# Antibody substitutions against a Sphingomonas DUF1871 protein

The target is a DUF1871 family protein from Sphingomonas, possibly one domain of it, and the binder is an antibody Fv. All structures and binding outcomes here are computed, not measured.

Target: MIPKLEAIKHLFLHEWDPIGVVEFPEAADEYDSYALRVFTALHSGATEQDIADYLTWLELDHMGLSVSSGRSEAIACKVIEIHASVPSA

Starting design: VH: EVQLEQSGAELMKPGASVKISCKATGYTFKINVIEWIKQRPGHSLEWIGEINAFLNLTYYNEKVKGKVTFTADASSNTAYMQLSSLTSEDSAVYYCARDSGLTDYWGQGTTLTVSS VL: DIELTQSPATLSVTPGDSVSLSCRASQSVRHRLHWYQQKSHESPRLLIKYASTLVSGIPSRFSGSGSGTDFTLSINSVETEDFGVYFCQQDKPIRITFGGGTKLDIK

Co-folded model of the target and the binder:
Amino acid sequence: MIPKLEAIKHLFLHEWDPIGVVEFPEAADEYDSYALRVFTALHSGATEQDIADYLTWLELDHMGLSVSSGRSEAIACKVIEIHASVPSA
Amino acid sequence: EVQLEQSGAELMKPGASVKISCKATGYTFKINVIEWIKQRPGHSLEWIGEINAFLNLTYYNEKVKGKVTFTADASSNTAYMQLSSLTSEDSAVYYCARDSGLTDYWGQGTTLTVSS
Amino acid sequence: DIELTQSPATLSVTPGDSVSLSCRASQSVRHRLHWYQQKSHESPRLLIKYASTLVSGIPSRFSGSGSGTDFTLSINSVETEDFGVYFCQQDKPIRITFGGGTKLDIK
Repeated sequence: MIPKLEAIKHLFLHEWDPIGVVEFPEAADEYDSYALRVFTALHSGATEQDIADYLTWLELDHMGLSVSSGRSEAIACKVIEIHASVPSA
Repeated sequence: EVQLEQSGAELMKPGASVKISCKATGYTFKINVIEWIKQRPGHSLEWIGEINAFLNLTYYNEKVKGKVTFTADASSNTAYMQLSSLTSEDSAVYYCARDSGLTDYWGQGTTLTVSS
Repeated sequence: DIELTQSPATLSVTPGDSVSLSCRASQSVRHRLHWYQQKSHESPRLLIKYASTLVSGIPSRFSGSGSGTDFTLSINSVETEDFGVYFCQQDKPIRITFGGGTKLDIK
């Protein structure tokens, strides 16, 4: 278990959740691969803007959703807060 | 229309290196996340790996570690895959595809033939 | 790795027949299972995403079902343009894997 990665997974499922799967326990890992990519990128120096751009692309192109009204930016900010305050190991 | 245009067919000798390009063509389309896929004749599709230009990340299939290198050039909207130390096992069609889990934009494929 | 097993390997049918193609995953991929069609000398074309969502522009005779480990692609009233190879693909982990394919041949 990696606390920082688990915090990002939790954030994506409970606060980001762009396709609305949080109420379905069998879907709890829906965003885990995106969380892992973001977690890895933080250790390679990804910025808040890099993360926001990736999440926006995931919503618009990958998931085919309509416009996100600032959600990607808000989630990216919280990712940076997690990165600063939660240990990797 | 969004298209991925790959470089042309290659005929190479064992031990050589080759670089295959994948250029996004179309208005406003950017290379963002690209999957690379190999298909040998008579075989299924095999994932080689992924380059994520948003996060500056690469992921490689363990089977190709040390053989394959991905790069991308945002200014030319082009992704590249370099294969080194070519053998006959590398003879295949190589595809690039825009990743989404929704890989609905595939390049036309690049045929690589490695023969002595 | 998550292995995808497709069956049958080959299916011979007459235009107008309805068919079902199977894909079984070695562990649950939930709904992260996608279907592609590949015709001879062409790149794959995405038909179905997330097990059951028909991609825009794909004819409605194609449908997908299943979740977890067992998935089915159905073609209602096969047309001559449908012959080719069909692959399933999963992307639940970062490492993508493909099934071995089912070849749909004319009888």

Numbering runs sequentially along each chain, and antibody residues are marked VH or VL. The second VH loop, CDR-H2, lies against target helices between Arg37 and Trp57. CDR-H1 also touches Trp57, and CDR-H3 reaches His62. VL CDR-L1 faces the target's acidic Asp29 and Glu30, while CDR-L3 meets Asp29, Leu36 and Arg37. Each variant is made from the baseline, the best design so far, and compared with it.

Variant 1. VH F54L and L57W alter CDR-H2, where Phe54 rests on the target's Asp53, Tyr54 and Trp57, and Leu57 on its Arg37, Thr40 and Ala41. Computed binding drops sharply. No reliable pose emerges; tryptophan may be too bulky here, though either substitution could be responsible.

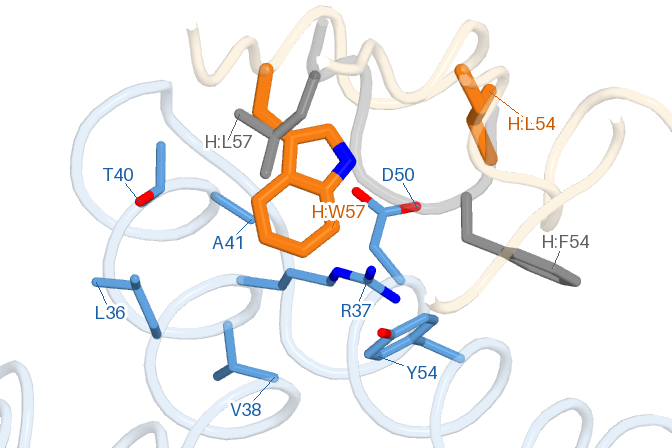
VH F54L and L57W near target Arg37, Thr40 and Tyr54, with old side chains gray, new ones orange and target residues blue. In every panel, a dashed line is a polar contact in that particular model; the description keeps to bonds found in a majority of the models.

Variant 2. VH N52D, S100A and L102G come together. Asn52 grazes target Arg37 and Tyr54, Ser100 grazes Trp57 and His62, and Leu102 leans on His62. The trio is predicted to destabilize the complex greatly. Placement becomes uncertain, leaving no contacts to explain why.

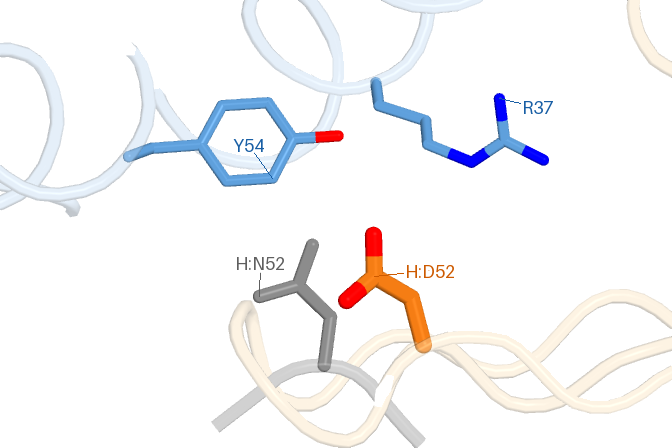
VH N52D beside target Arg37 and Tyr54.

Variant 3. VH Y59N replaces a tyrosine that lies against target Arg37 and hydrogen-bonds to Thr40, while VH G101R replaces a glycine with no stable contact. A weaker binder is expected. Arg101 reaches target Met63 and VH Arg98 pairs with Asp61, but Asn59 loses hold of the target, which probably outweighs those additions.

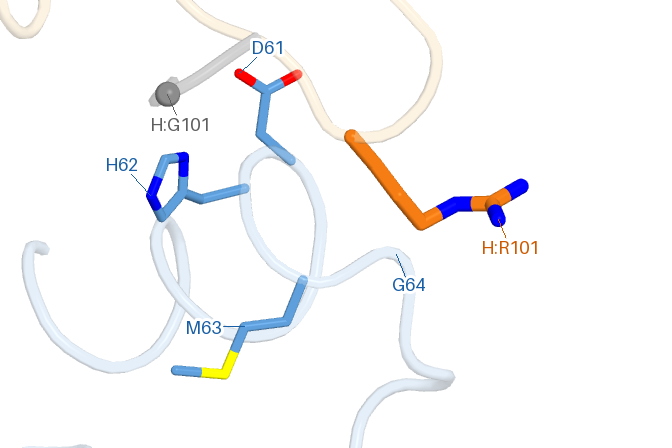
VH G101R near target Asp61 to Gly64, with the old binder overlaid on the new pose.

Variant 4. VH N32Q, at a contact with target Trp57, joins VL R30G and R32E. Both arginines form salt bridges to target Glu30, and Arg30 also to Asp29. The predicted loss is large. Gln32 only skims Trp57, Gly30 makes no lasting contact, and Glu32 sits near Glu30, so repulsion likely replaces attraction.

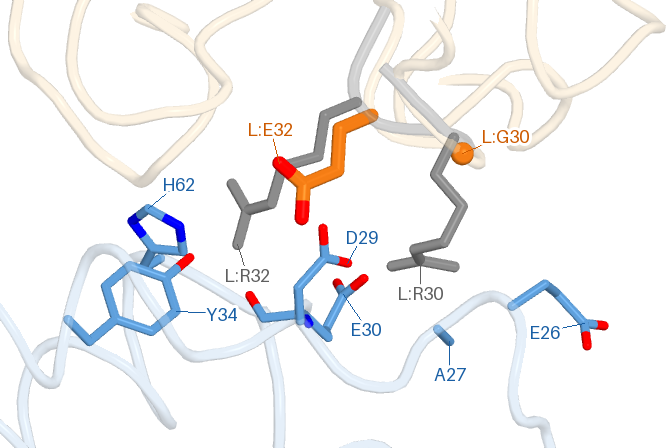
VL R30G and R32E opposite target Asp29 and Glu30.

Variant 5. VH Y59H changes the ring beside target Arg37 and Thr40, and VH S100N the serine brushing Trp57 and His62. Together they are predicted to diminish binding severely. There is no dependable pose, but histidine may be too short to stand in for tyrosine.

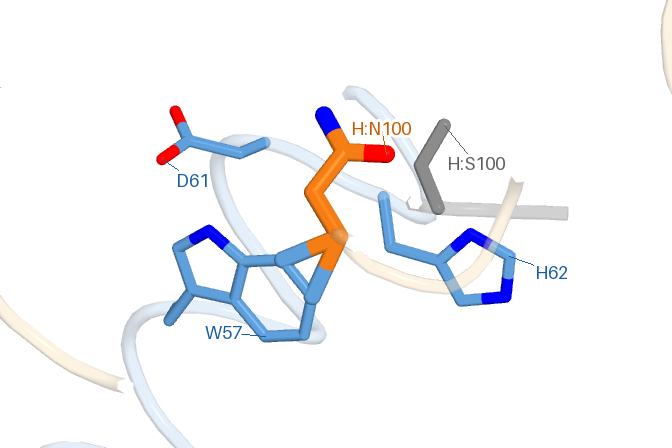
VH S100N near target Trp57, Asp61 and His62.

Variant 6. The substitutions are VH F54W, in the patch around target Tyr54; VH R98N, which has no regular contact; and VL R30L, facing Asp29 and Glu30. This is expected to be a much weaker binder. Its position is unresolved, so crowding by tryptophan and lost charge pairing remain guesses.

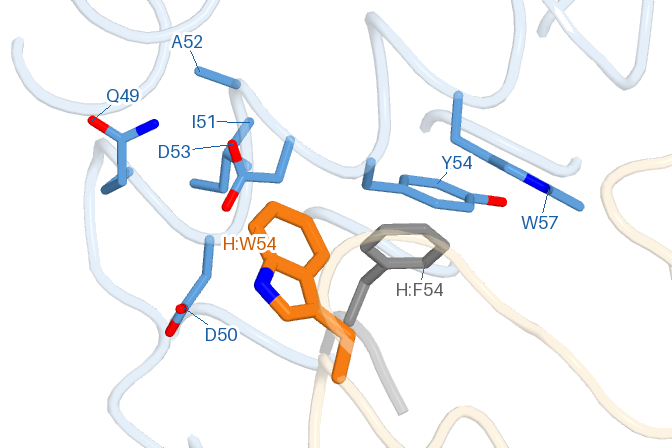
VH F54W near target Asp53, Tyr54 and Trp57, with the variant overlaid on the earlier pose.

Variant 7. VH S100I enlarges the serine near target Trp57 and His62, and VL R32I replaces the arginine bonded to Glu30 and Tyr34. Computed binding goes far down. Ile100 nestles against Trp57, Asp61 and His62, but Ile32 disengages, suggesting that the acidic patch needs a polar partner.

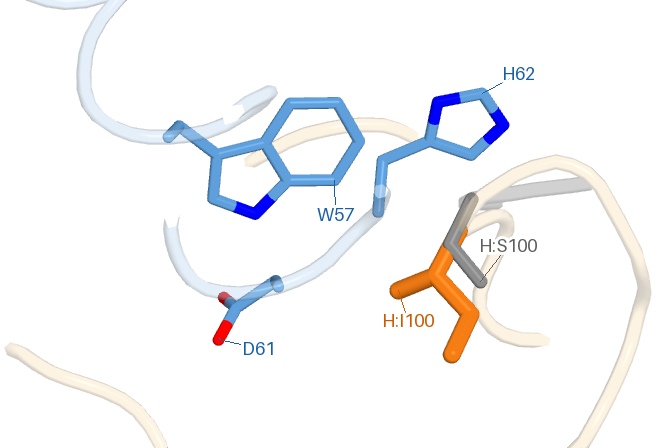
VH S100I beside target Trp57, Asp61 and His62.

Variant 8. VH F54Y adds a hydroxyl to the ring on target Asp53, Tyr54 and Trp57, alongside VH S100N near Trp57 and His62. The result is a predicted loss. The new tyrosine keeps the same neighbors and Asn100 just brushes His62, so the contacts offer little explanation.

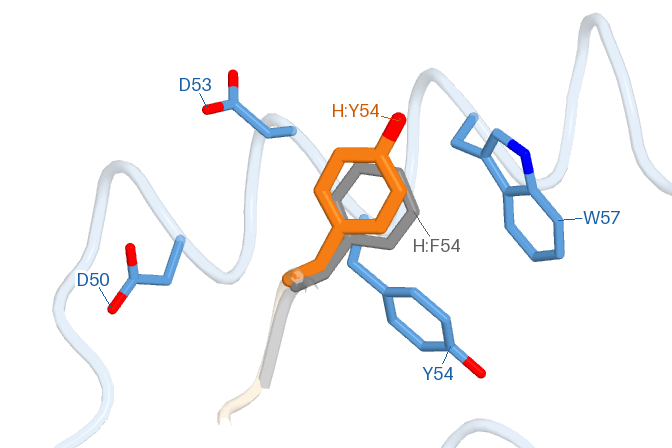
VH F54Y among target Asp53, Tyr54 and Trp57.

Variant 9. VH L57F changes the leucine on target Arg37, Thr40 and Ala41, and VH G101N adds a side chain where there is no persistent contact. The pair is predicted to destabilize the complex markedly. Asn101 hydrogen-bonds to the backbone of target His62 and Met63, but Phe57 loses Arg37. As with tryptophan, an aromatic ring may fit poorly here.

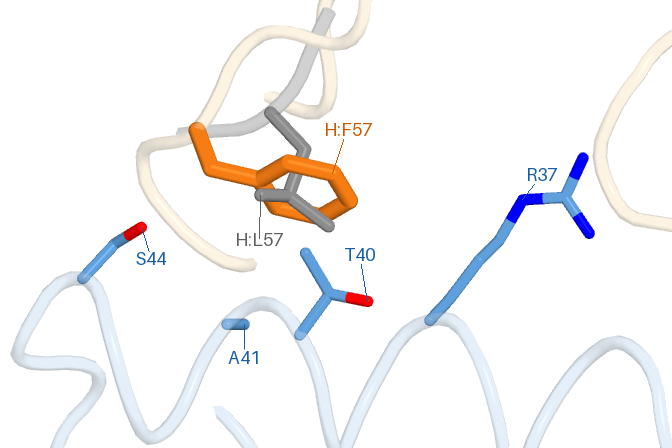
VH L57F by target Arg37, Thr40 and Ala41.

Variant 10. VH F54I, on target Asp53, Tyr54 and Trp57, accompanies VH S100A and G101N, where the old residues touch little or nothing. Computed binding goes up, and all three enter the baseline. Ile54 keeps the ring's partners, while neither Ala100 nor Asn101 holds a contact. VL Arg30 settles against target Asp29, and VH Leu55 leaves Ile51. Isoleucine may fit better, but its effect is not isolated.

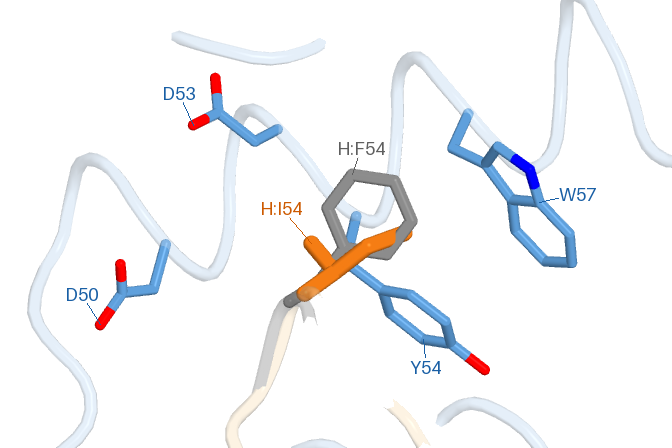
VH F54I against target Asp53, Tyr54 and Trp57.

Variant 11. VH L57I reshapes the side chain on target Arg37, Thr40 and Ala41, while VL R32H replaces the arginine paired with Glu30. These are predicted to boost binding, and both carry forward. Ile57 retains its partners, VH Leu55 regains Ile51, and VH Tyr59 now also presses on Thr40. His32 only grazes Asp29 and Glu30, so the salt bridge appears dispensable, perhaps offset by closer CDR-H2 packing.

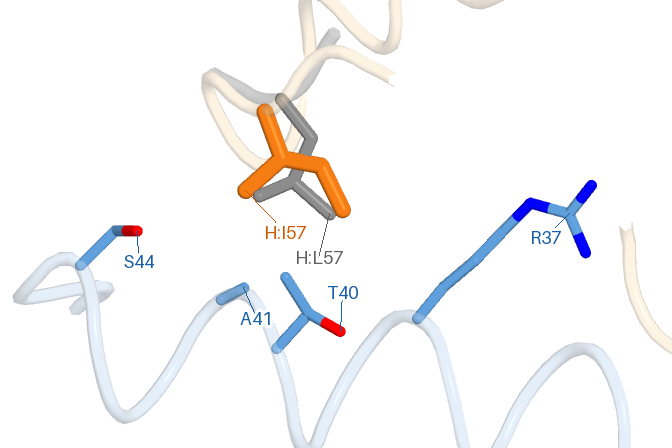
VH L57I against target Arg37, Thr40 and Ala41.

Variant 12. VH V33D and VL I94D put acids where nonpolar residues touch target Trp57, and Leu36 and Arg37, respectively. VH N101S changes a residue whose backbone now bonds to Asp61 and His62. A large loss is predicted. Asp33 stays on Trp57, Asp94 keeps only Leu36, and Ser101 bonds only to His62. Placing charges against hydrophobic surfaces is probably costly.

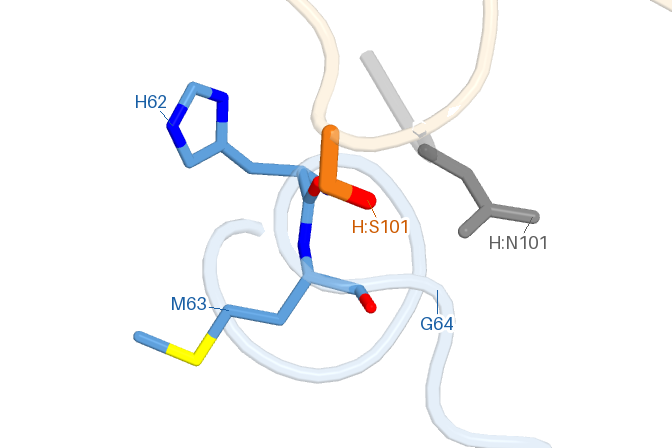
VH N101S near target His62 and Met63, with the old binder overlaid on the new pose.

Variant 13. VH I54V and I57V each trim one carbon, from contacts centered on target Tyr54 and Thr40 respectively. The variant is expected to bind far more weakly. No convincing pose remains, perhaps because valine underfills one or both sites.

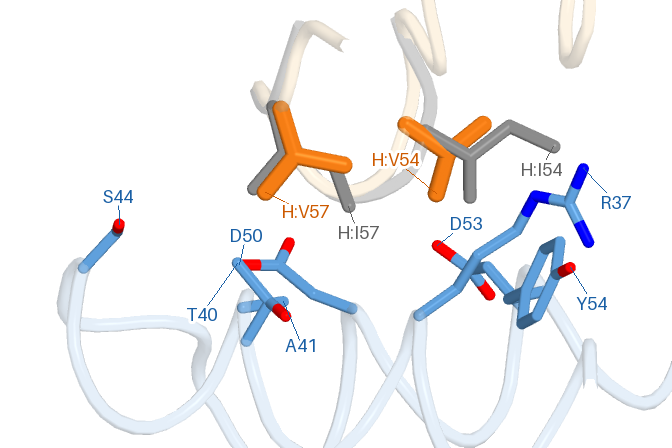
VH I54V and I57V near target Arg37, Thr40, Ala41 and Tyr54.

Variant 14. VH D99E lengthens an acid that hydrogen-bonds to target His62, and VH L102G removes a side chain now without a stable contact. This brings a predicted gain, and both join the baseline. Glu99 keeps the bond and also lies against His62, while Gly102 bonds backbone to backbone with Asp61. Longer reach and a more flexible loop may both help. L102G also appears in variant 2, so its companions and background evidently matter.

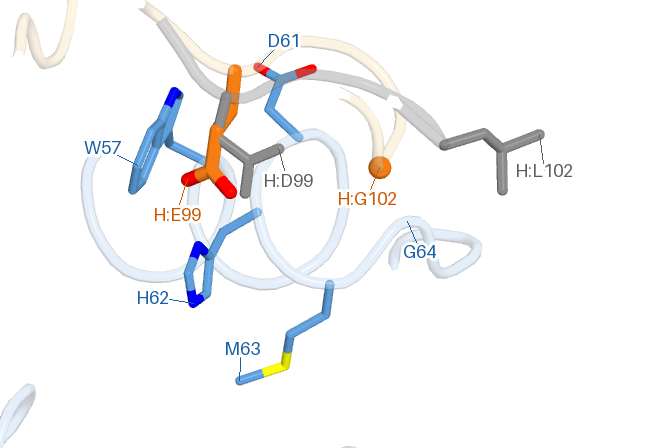
VH D99E and L102G near target Asp61 and His62, with the old binder overlaid on the new pose.

Variant 15. VH E99Y replaces the glutamate on target His62, and VL R30M the arginine paired with Asp29 and Glu30. Computed binding is essentially unchanged, and the baseline stays. Tyr99 rests on His62 and Met30 on Ala27 and Glu30, so packing may compensate for the lost polar bonds.

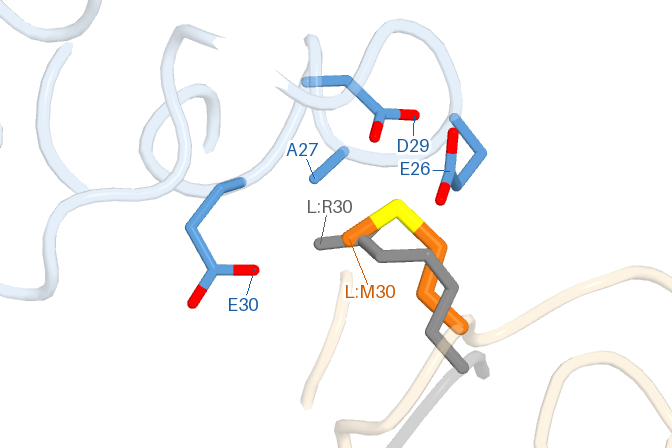
VL R30M near target Ala27, Asp29 and Glu30.

Variant 16. VH E50H replaces the salt-bridge partner of target Arg37, and VH E99Q neutralizes the glutamate on His62. The combination is predicted to diminish binding. Gln99 preserves its contacts, whereas His50 scarcely reaches Arg37 and VH Tyr59 loses its hydrogen bond to Thr40. The missing salt bridge is the likelier cause.

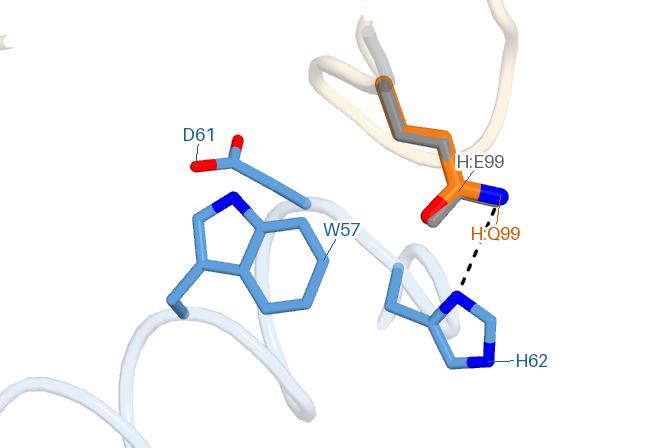
VH E99Q near target Trp57, Asp61 and His62.

The best design is variant 14, carrying VH F54I, L57I, D99E, S100A, G101N and L102G with VL R32H. It is expected to be a much stronger binder than the start, and its interface is modelled with confidence.

Final design: VH: EVQLEQSGAELMKPGASVKISCKATGYTFKINVIEWIKQRPGHSLEWIGEINAILNITYYNEKVKGKVTFTADASSNTAYMQLSSLTSEDSAVYYCAREANGTDYWGQGTTLTVSS VL: DIELTQSPATLSVTPGDSVSLSCRASQSVRHHLHWYQQKSHESPRLLIKYASTLVSGIPSRFSGSGSGTDFTLSINSVETEDFGVYFCQQDKPIRITFGGGTKLDIK

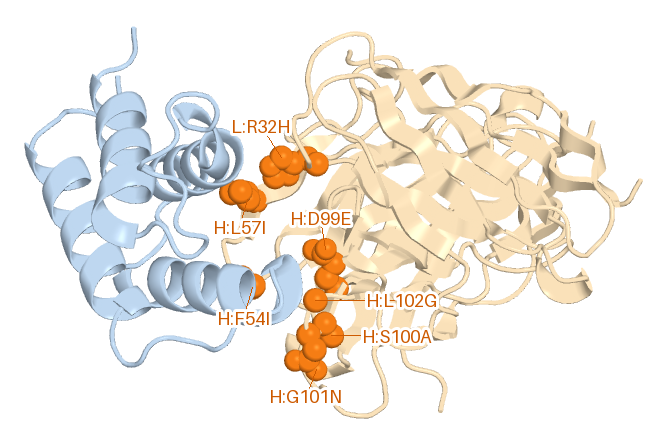
The final complex, with the target pale blue, the binder pale orange and side chains that differ from the start as orange spheres.

Substitutions always came in groups, so single-position preferences are inferences. Against the target's helices, the predictions favor mid-sized aliphatic side chains: isoleucine at VH 54 and 57, with VH Leu55 between them. They favor keeping VH Glu50 and Tyr59 around target Arg37 and Thr40, and nonpolar VH Val33 and VL Ile94 on Trp57 and Leu36.

At target Asp61 and His62, the favored CDR-H3 offers backbone hydrogen bonds from VH Asn101 and Gly102, with Glu99 on the histidine. The acidic Asp29 and Glu30 suit positive or polar partners: VL Arg30, Lys92 and His32, which hydrogen-bonds to Glu30 in the final model. Methionine appears tolerable at VL 30.

The predictions disfavor aromatics at VH 57, enlarging the ring at VH 54, shrinking both positions to valine, and replacing VH Tyr59 with a smaller residue. They also argue against acids facing Glu30 or the hydrophobic patches.